The target is a HicB-like antitoxin domain-containing protein from Clostridia.

Target sequence: MNKELNYYLNLTYSFNVRPDLDDGGYIVEFPDIRYCVGTGDTPEEAIGDAMIAKEEWIKAAYENQITIPEPGGSEDYNGRITLRIPKSLHRKIIETAKKEGVSANQFLNYLISTGIGKKDV

Starting antibody Fv, with heavy (HC) and light (LC) chains each numbered sequentially: VH: QVQLVQSGAEVKKPGASVKVSCKASGYNFIGYYMNWVRQAPRQGLEWMGMINLASGFKRYAQKFKDRVTMTRDTSTSTVYMELSSLRSEDTAVYYCARLTLLTKYFALLYWGQGTLVTVSS VL: DIVMTQTPLSLSVTPGQPASISCRSSESLLNSDGYSDLYWYLHKPGQPPQLLIYLASNRYSGVPDRFSGSGSGTDFTLKISRVEAEDVGVYYCMQSRTFRLTFGGGTKVEIK

Modelled complex:
Amino acid sequence: MNKELNYYLNLTYSFNVRPDLDDGGYIVEFPDIRYCVGTGDTPEEAIGDAMIAKEEWIKAAYENQITIPEPGGSEDYNGRITLRIPKSLHRKIIETAKKEGVSANQFLNYLISTGIGKKDV
Amino acid sequence: QVQLVQSGAEVKKPGASVKVSCKASGYNFIGYYMNWVRQAPRQGLEWMGMINLASGFKRYAQKFKDRVTMTRDTSTSTVYMELSSLRSEDTAVYYCARLTLLTKYFALLYWGQGTLVTVSS
Amino acid sequence: DIVMTQTPLSLSVTPGQPASISCRSSESLLNSDGYSDLYWYLHKPGQPPQLLIYLASNRYSGVPDRFSGSGSGTDFTLKISRVEAEDVGVYYCMQSRTFRLTFGGGTKVEIK
Repeated sequence: MNKELNYYLNLTYSFNVRPDLDDGGYIVEFPDIRYCVGTGDTPEEAIGDAMIAKEEWIKAAYENQITIPEPGGSEDYNGRITLRIPKSLHRKIIETAKKEGVSANQFLNYLISTGIGKKDV
Repeated sequence: QVQLVQSGAEVKKPGASVKVSCKASGYNFIGYYMNWVRQAPRQGLEWMGMINLASGFKRYAQKFKDRVTMTRDTSTSTVYMELSSLRSEDTAVYYCARLTLLTKYFALLYWGQGTLVTVSS
Repeated sequence: DIVMTQTPLSLSVTPGQPASISCRSSESLLNSDGYSDLYWYLHKPGQPPQLLIYLASNRYSGVPDRFSGSGSGTDFTLKISRVEAEDVGVYYCMQSRTFRLTFGGGTKVEIK
């Protein structure tokens, strides 16, 4: 079984956008493609840059016969994700978890589960 | 067939700047990070920062953030590291090293030959 | 930054005897795939560092099988089952869990 390049180029990969506190502007990352990033002075520019970087990464991986990670494959789930969030939100999560008598991780799981249940994502 | 060739040894006085080049050759450089690592006499390896040749994304070690500038010239596949306000403690061998991005692991696999920078009064 | 602590600082080993080097990280190096982003390098004078072990326990191509890595999360070990003269140099652990790579302080291995 061989999937064509266009199959991978048409997959939808989740991304996150955060301020670049070290160099200014914004950084966009793809959780499923490590070290594939985009940057820009605005979120919109960073997203555009990231999409170009992702396309080039996928083309390079395809040409070199490297396995391209697919978004959301169930057999590859280990229950771990890396999340980068603003310091103010991080503080709010820690403080609220303490108030509720649960770990930060437990509180995050609750928020994620609730958010998924309220909305089609 | 990845080869990294660095510019030659330099002798500088305190307070000056040095700019070391690293020219990459070989297949498929899109989406990779070039790193700079140095070793002062009788000291360990010290990571200085990285730059993505394609996107220009960069990250500097906190110790060097105010004195280091990394740039790239995509037309010649060359990365530059400039270190300013040199001190005698900056005497070291400076290496460029490529972070592997097209496999499941993220190691500094390919290294340049090293550039000796001597800072003496 | 993630601090990498290596012990011992140096080893003086009789040829043919084993050597063991410890590396500890200040934060977990586990990635989302369950592997640890921990790498071992050997730096011989006059040469660039060379990769020995990737993802804590996997030997890189061409590395002799007397080298083995173990550990996960924050505690890692490099073992050389029988030290040979060509193994002399400084060994470093390195993490690539974050965009700011860090090395351990190094362990110098010498022959008695």

All structures here were predicted, and every effect on binding was computed from them rather than measured.

## Mutant 1: LC Ser96Tyr

With LC Ser96Tyr, in CDR-L3, predicted affinity fell sharply from the starting baseline. The serine had hydrogen-bonded through its backbone to target Arg34 and Tyr35. The mutant could not be placed reliably on the target, so its contacts are unknown, but a bulky ring may not fit where the backbone approaches so closely.

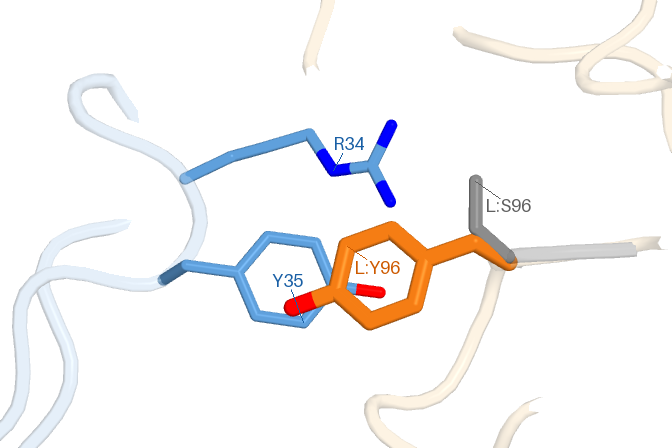
LC Ser96Tyr laid onto the baseline pose beside target Arg34 and Tyr35, with the old side chain gray, the new one orange and target residues blue. Each close-up shows one of several predicted models, with close polar atoms joined by dashes; the text counts only contacts that most of the models share.

## Mutant 2: HC Phe106Trp

HC Phe106Trp, in CDR-H3, came out behind in the prediction. Phenylalanine had rested against target Arg34 and Tyr35, whereas the tryptophan mutant gave no trustworthy binding pose. The larger indole may have crowded this patch.

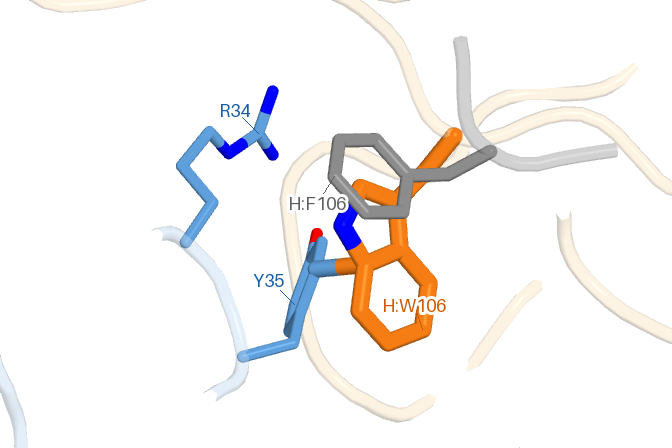
HC Phe106Trp beside target Arg34 and Tyr35.

## Mutant 3: HC Gly56Arg

Computed binding went up with HC Gly56Arg, in CDR-H2, and this mutant became the baseline. Glycine had made no consistent contact. Arginine lay against Asp49 on a target helix and hydrogen-bonded to it through its own backbone.

Nearby, HC Ala54 gained contact with target Glu56, and HC Ser55 bonded to the backbone of target Val37. HC Phe57 lost target Ile27, while HC Arg59 no longer sat near the like-charged target Arg18. Replacing a flexible glycine may have settled the loop, and a positive charge plausibly suits this acidic area, although no salt bridge appeared here.

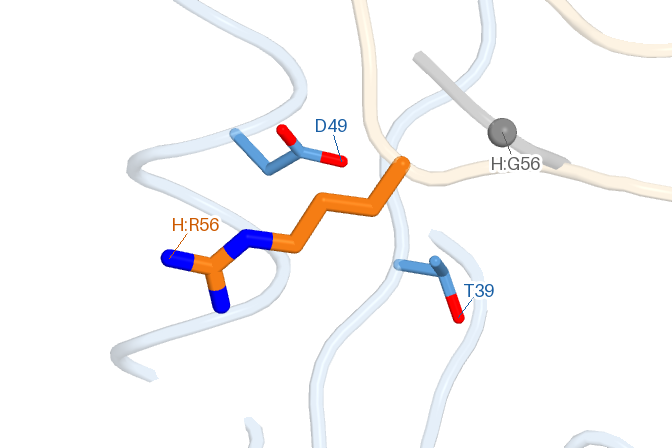
HC Gly56Arg with target Thr39 and Asp49.

## Mutant 4: HC Arg56Thr

At the same position, HC Arg56Thr was expected to reduce affinity, so arginine stayed. Threonine kept both interactions with target Asp49 and added hydrogen bonds to that residue and to the backbone of target Thr39. HC Tyr32 also reached target Trp57. These added contacts do not explain the drop, though the lost positive charge might.

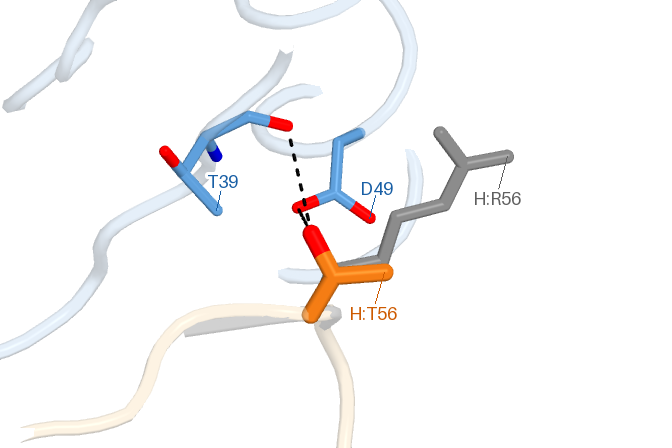
HC Arg56Thr with target Thr39 and Asp49.

## Mutant 5: HC Asn52Tyr

HC Asn52Tyr, in CDR-H2, came out far ahead in the prediction and joined the baseline. Asparagine had only grazed target Tyr35 and Val37. Tyrosine packed against Cys36 and Val37 on a target strand and Ala53 on a target helix. Its ring probably filled a largely nonpolar space that the short, polar amide had left open.

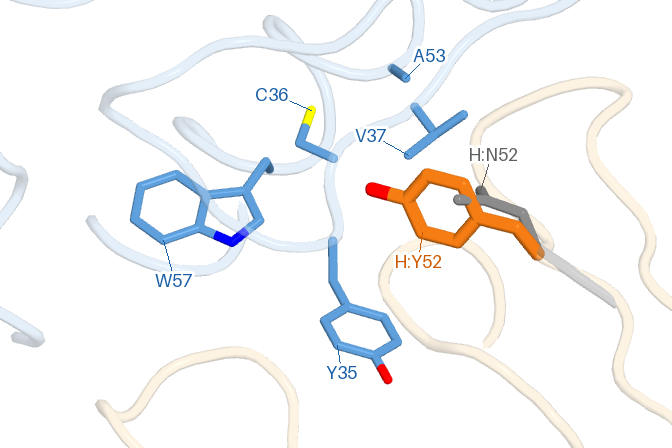
HC Asn52Tyr among target Tyr35, Cys36, Val37, Ala53 and Trp57.

## Mutant 6: HC Ala54Ser

HC Ala54Ser, in CDR-H2, left computed binding about level and was not kept. Alanine had touched target Ala53 and Glu56, while serine touched only Ala53. A similarly small residue seemed acceptable against this helix, even with a hydroxyl added.

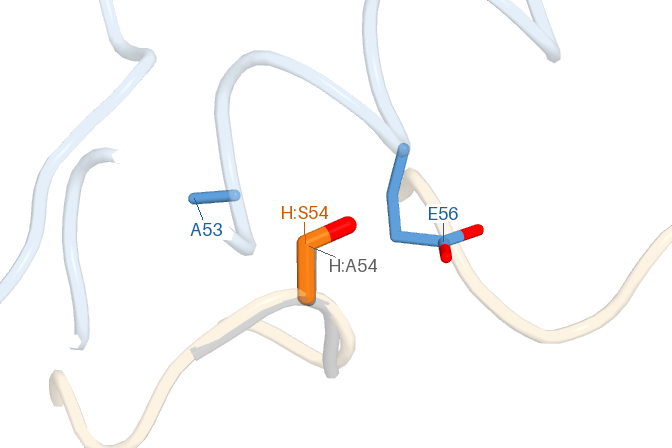
HC Ala54Ser beside target Ala53 and Glu56.

## Mutant 7: HC Leu101Ala

The CDR-H3 edit HC Leu101Ala was predicted to be tolerated, without a gain, and the baseline kept leucine. That side chain had packed against target Tyr35 and Trp57. Alanine instead made a backbone hydrogen bond to Trp57, and HC Phe57 lost target Thr39. The new bond may have offset the lost packing.

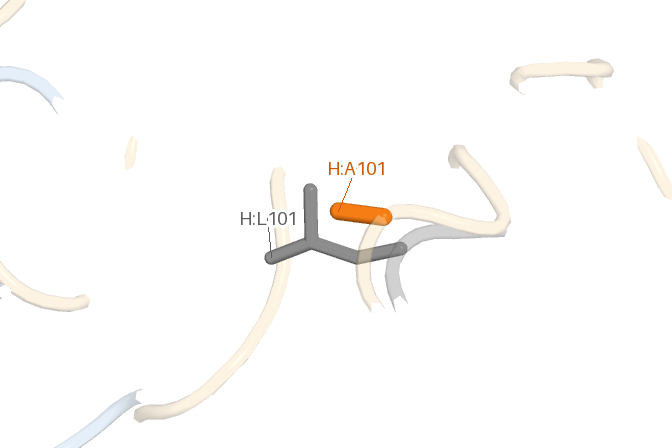
HC Leu101Ala, with the old binder laid onto the new pose and no target residue near enough to draw.

## Mutant 8: HC Leu102Ser

Predicted affinity rose with HC Leu102Ser, in CDR-H3, and the edit was carried forward. Leucine had contacted target Trp57, Ala60, Ala61 and Ile66, whereas serine only brushed Trp57. Meanwhile, HC Leu101 picked up target Ile66.

Giving up hydrophobic packing usually costs something, so the contacts do not readily explain this result. One possibility is that the smaller residue let the loop sit more comfortably while its neighbor covered part of the patch.

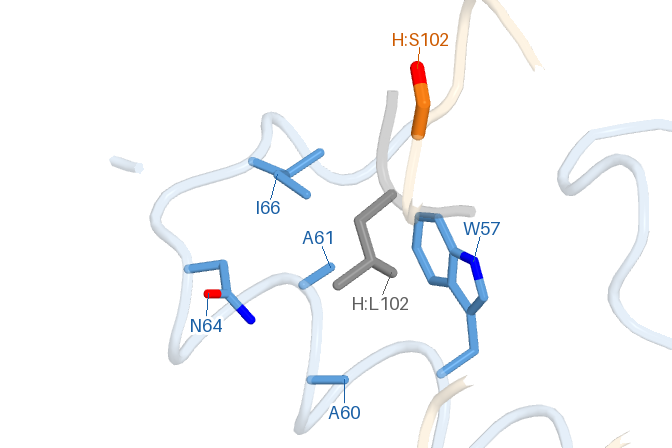
HC Leu102Ser with target Trp57, Ala60, Ala61, Asn64 and Ile66.

## Mutant 9: LC Ser96Thr

LC Ser96Thr, in CDR-L3, came out about even in the prediction, and serine stayed. Both residues hydrogen-bonded through the backbone to target Tyr35. HC Arg56 gained a salt bridge to target Asp49 without evident benefit. Position 96 apparently had room for an extra methyl group, though not for the earlier tyrosine ring.

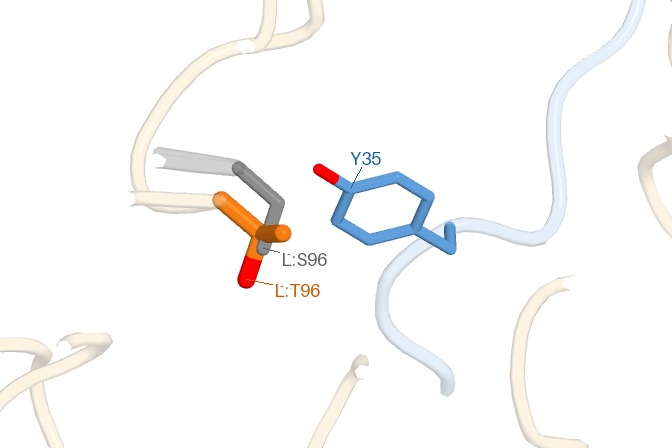
LC Ser96Thr beside target Tyr35.

## Mutant 10: HC Ala54Leu

HC Ala54Leu, in CDR-H2, was predicted to be severely damaging. Leucine retained alanine's contacts with target Ala53 and Glu56 and added Trp57. In CDR-H1, HC Ile30 lost target Glu56, and HC Asn28 gained a hydrogen bond to target Glu63. Since serine had been tolerated, size was the likely problem: leucine may have shifted how both loops met the helix.

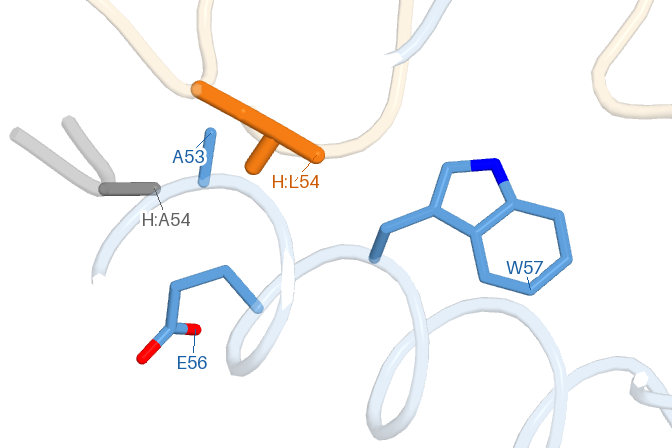
HC Ala54Leu with target Ala53, Glu56 and Trp57.

## Mutant 11: HC Thr100Asn

Computed binding hardly moved with HC Thr100Asn, in CDR-H3, and the baseline stood. Neither residue made a lasting contact with the target, which probably explains the tolerance. Next door, HC Leu101 gained contact with target Ala61.

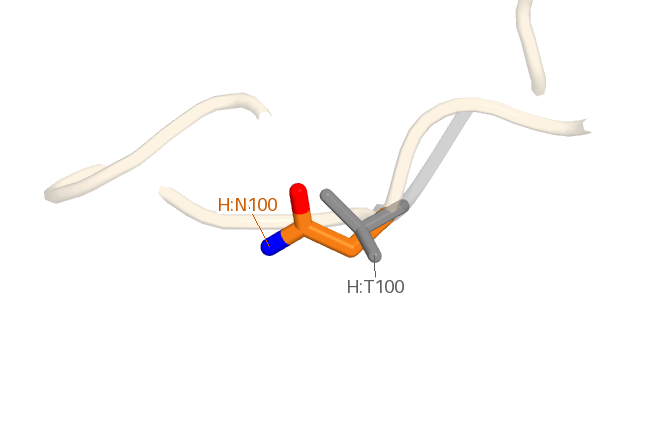
HC Thr100Asn, with no target residue close enough to show.

## Mutant 12: LC Thr98Ser

LC Thr98Ser, in CDR-L3, was predicted to be neutral and was not adopted. The hydrogen bond to target Tyr35 survived, as suits a bond made by the binder's backbone. Elsewhere, HC Arg56 gained a salt bridge to target Asp49 and hydrogen bonds to the backbones of target Thr39 and Glu45, again with no net benefit.

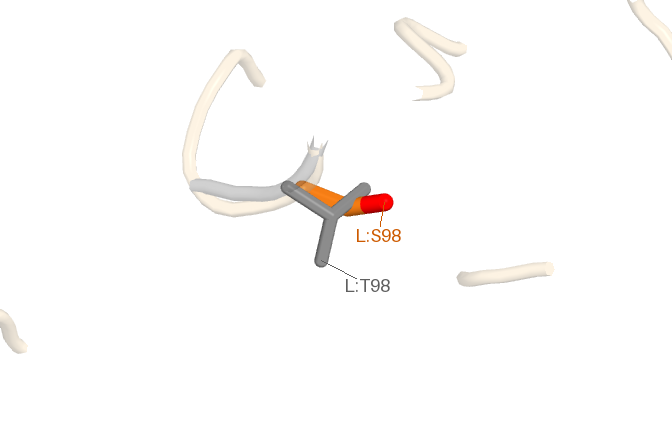
LC Thr98Ser, with the old binder laid onto the new pose and no target residue within drawing range.

## Mutant 13: HC Lys58Tyr

With HC Lys58Tyr, in CDR-H2, predicted affinity held about steady, so lysine remained. Both side chains only skimmed Asp23 in a target loop. Neither the charge nor the ring seemed engaged enough to matter.

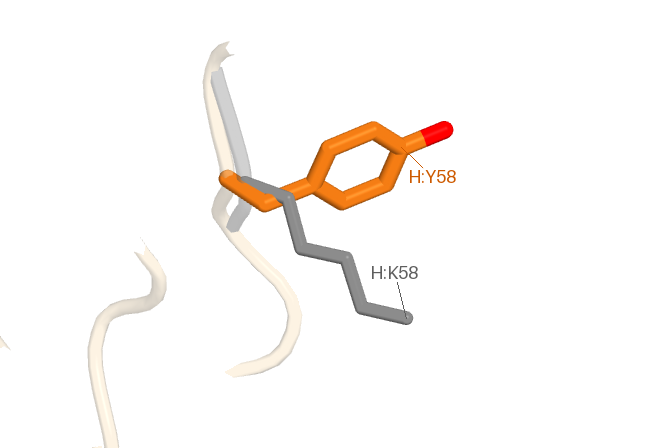
HC Lys58Tyr, with the old binder laid onto the new pose and no target residue near enough to show.

## Mutant 14: LC Thr98Val

LC Thr98Val was expected to leave affinity essentially unchanged and was not carried forward. Valine preserved the backbone hydrogen bond to target Tyr35, although LC Phe99 lost contact with target Glu29. Together with the serine mutant, this suggested that the position needed neither threonine's hydroxyl nor its branching.

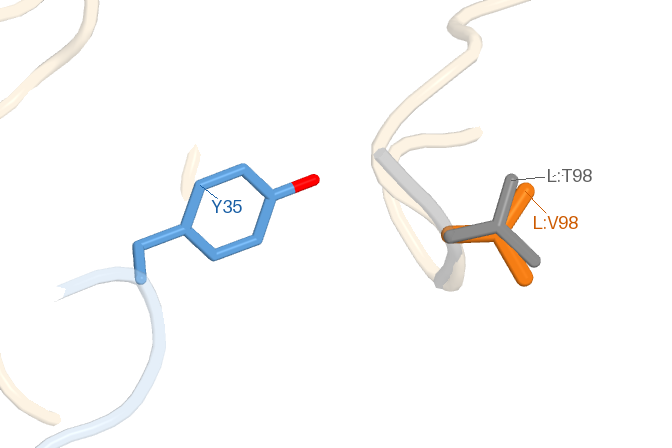
LC Thr98Val beside target Tyr35.

## Mutant 15: HC Tyr52Arg

Computed binding went down steeply with HC Tyr52Arg, in CDR-H2. Tyrosine had covered target Cys36 and Val37. Arginine left that strand, touching target Ala53 and hydrogen-bonding to its backbone. HC Ala54 also lost target Ala53, and LC Phe99 lost target Glu29. With both asparagine and arginine well behind tyrosine, the site seemed to favor a broad ring over a flexible polar group.

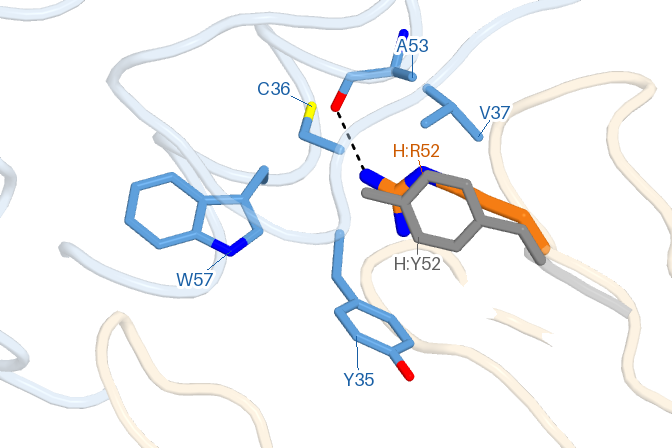
HC Tyr52Arg among target Tyr35, Cys36, Val37, Ala53 and Trp57.

## Mutant 16: HC Ser55Arg

HC Ser55Arg, in CDR-H2, came out behind the baseline in the prediction. Serine had hydrogen-bonded to the backbone of target Val37. Arginine traded that for packing against target Asp49, Ile52 and Ala53, plus a salt bridge to Asp49.

HC Asn28 gained a hydrogen bond to target Glu63, but HC Arg56 lost its hold on target Asp49, and HC Ala54 lost target Ala53. The new arginine appeared to make its contacts at its neighbors' expense.

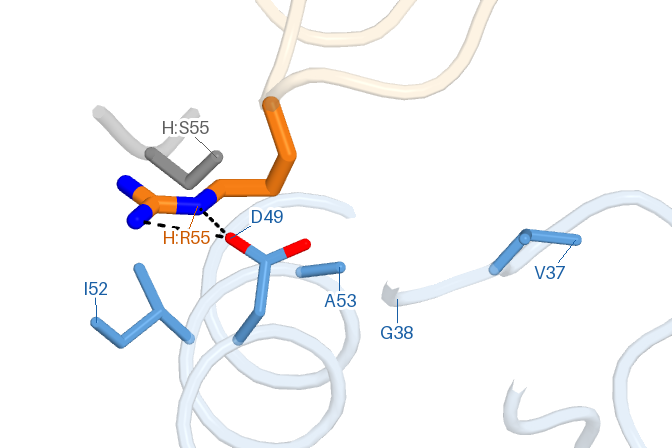
HC Ser55Arg with target Val37, Gly38, Asp49, Ile52 and Ala53.

## The resulting design and what the predictions favor

The best design in the series carried HC Asn52Tyr/Gly56Arg/Leu102Ser with an unchanged LC, and its computed binding was far above that of the starting Fv.

Final sequence: VH: QVQLVQSGAEVKKPGASVKVSCKASGYNFIGYYMNWVRQAPRQGLEWMGMIYLASRFKRYAQKFKDRVTMTRDTSTSTVYMELSSLRSEDTAVYYCARLTLSTKYFALLYWGQGTLVTVSS VL: DIVMTQTPLSLSVTPGQPASISCRSSESLLNSDGYSDLYWYLHKPGQPPQLLIYLASNRYSGVPDRFSGSGSGTDFTLKISRVEAEDVGVYYCMQSRTFRLTFGGGTKVEIK

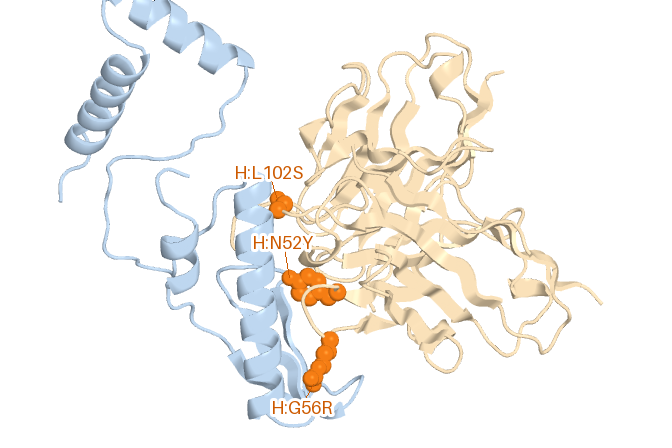
The whole final complex, with the target pale blue, the binder pale orange and the side chains that differ from the start as orange spheres.

In this confidently modelled interface, the target's Arg34 to Val37 stretch was central. Target Tyr35 was surrounded by HC Tyr33, Met50, Leu99 and Phe106 and LC Phe99, with backbone hydrogen bonds from LC Ser96 and Thr98. LC Asp37 paired with target Arg34, while HC Tyr52 and Phe57 covered target Val37. To one side, HC Arg59, HC Lys65 and LC Arg100 formed salt bridges with the acidic target patch of Asp20, Asp22 and Asp23. HC Leu101 and Thr103 met the surface around target Trp57. Many of these positions were never varied, so their importance is inferred from contacts alone.

The predictions favor an aromatic ring at HC 52, a small residue at HC 54, serine at HC 55 and arginine at HC 56. In CDR-H3, they prefer serine to leucine at HC 102 and phenylalanine to tryptophan at HC 106. Serine or threonine suits LC 96, while HC 58, 100 and 101 and LC 98 accepted the substitutions tried. The predictions argue against bulk at LC 96 or HC 54, and against arginine at HC 52 or 55, where new contacts came at the cost of existing ones.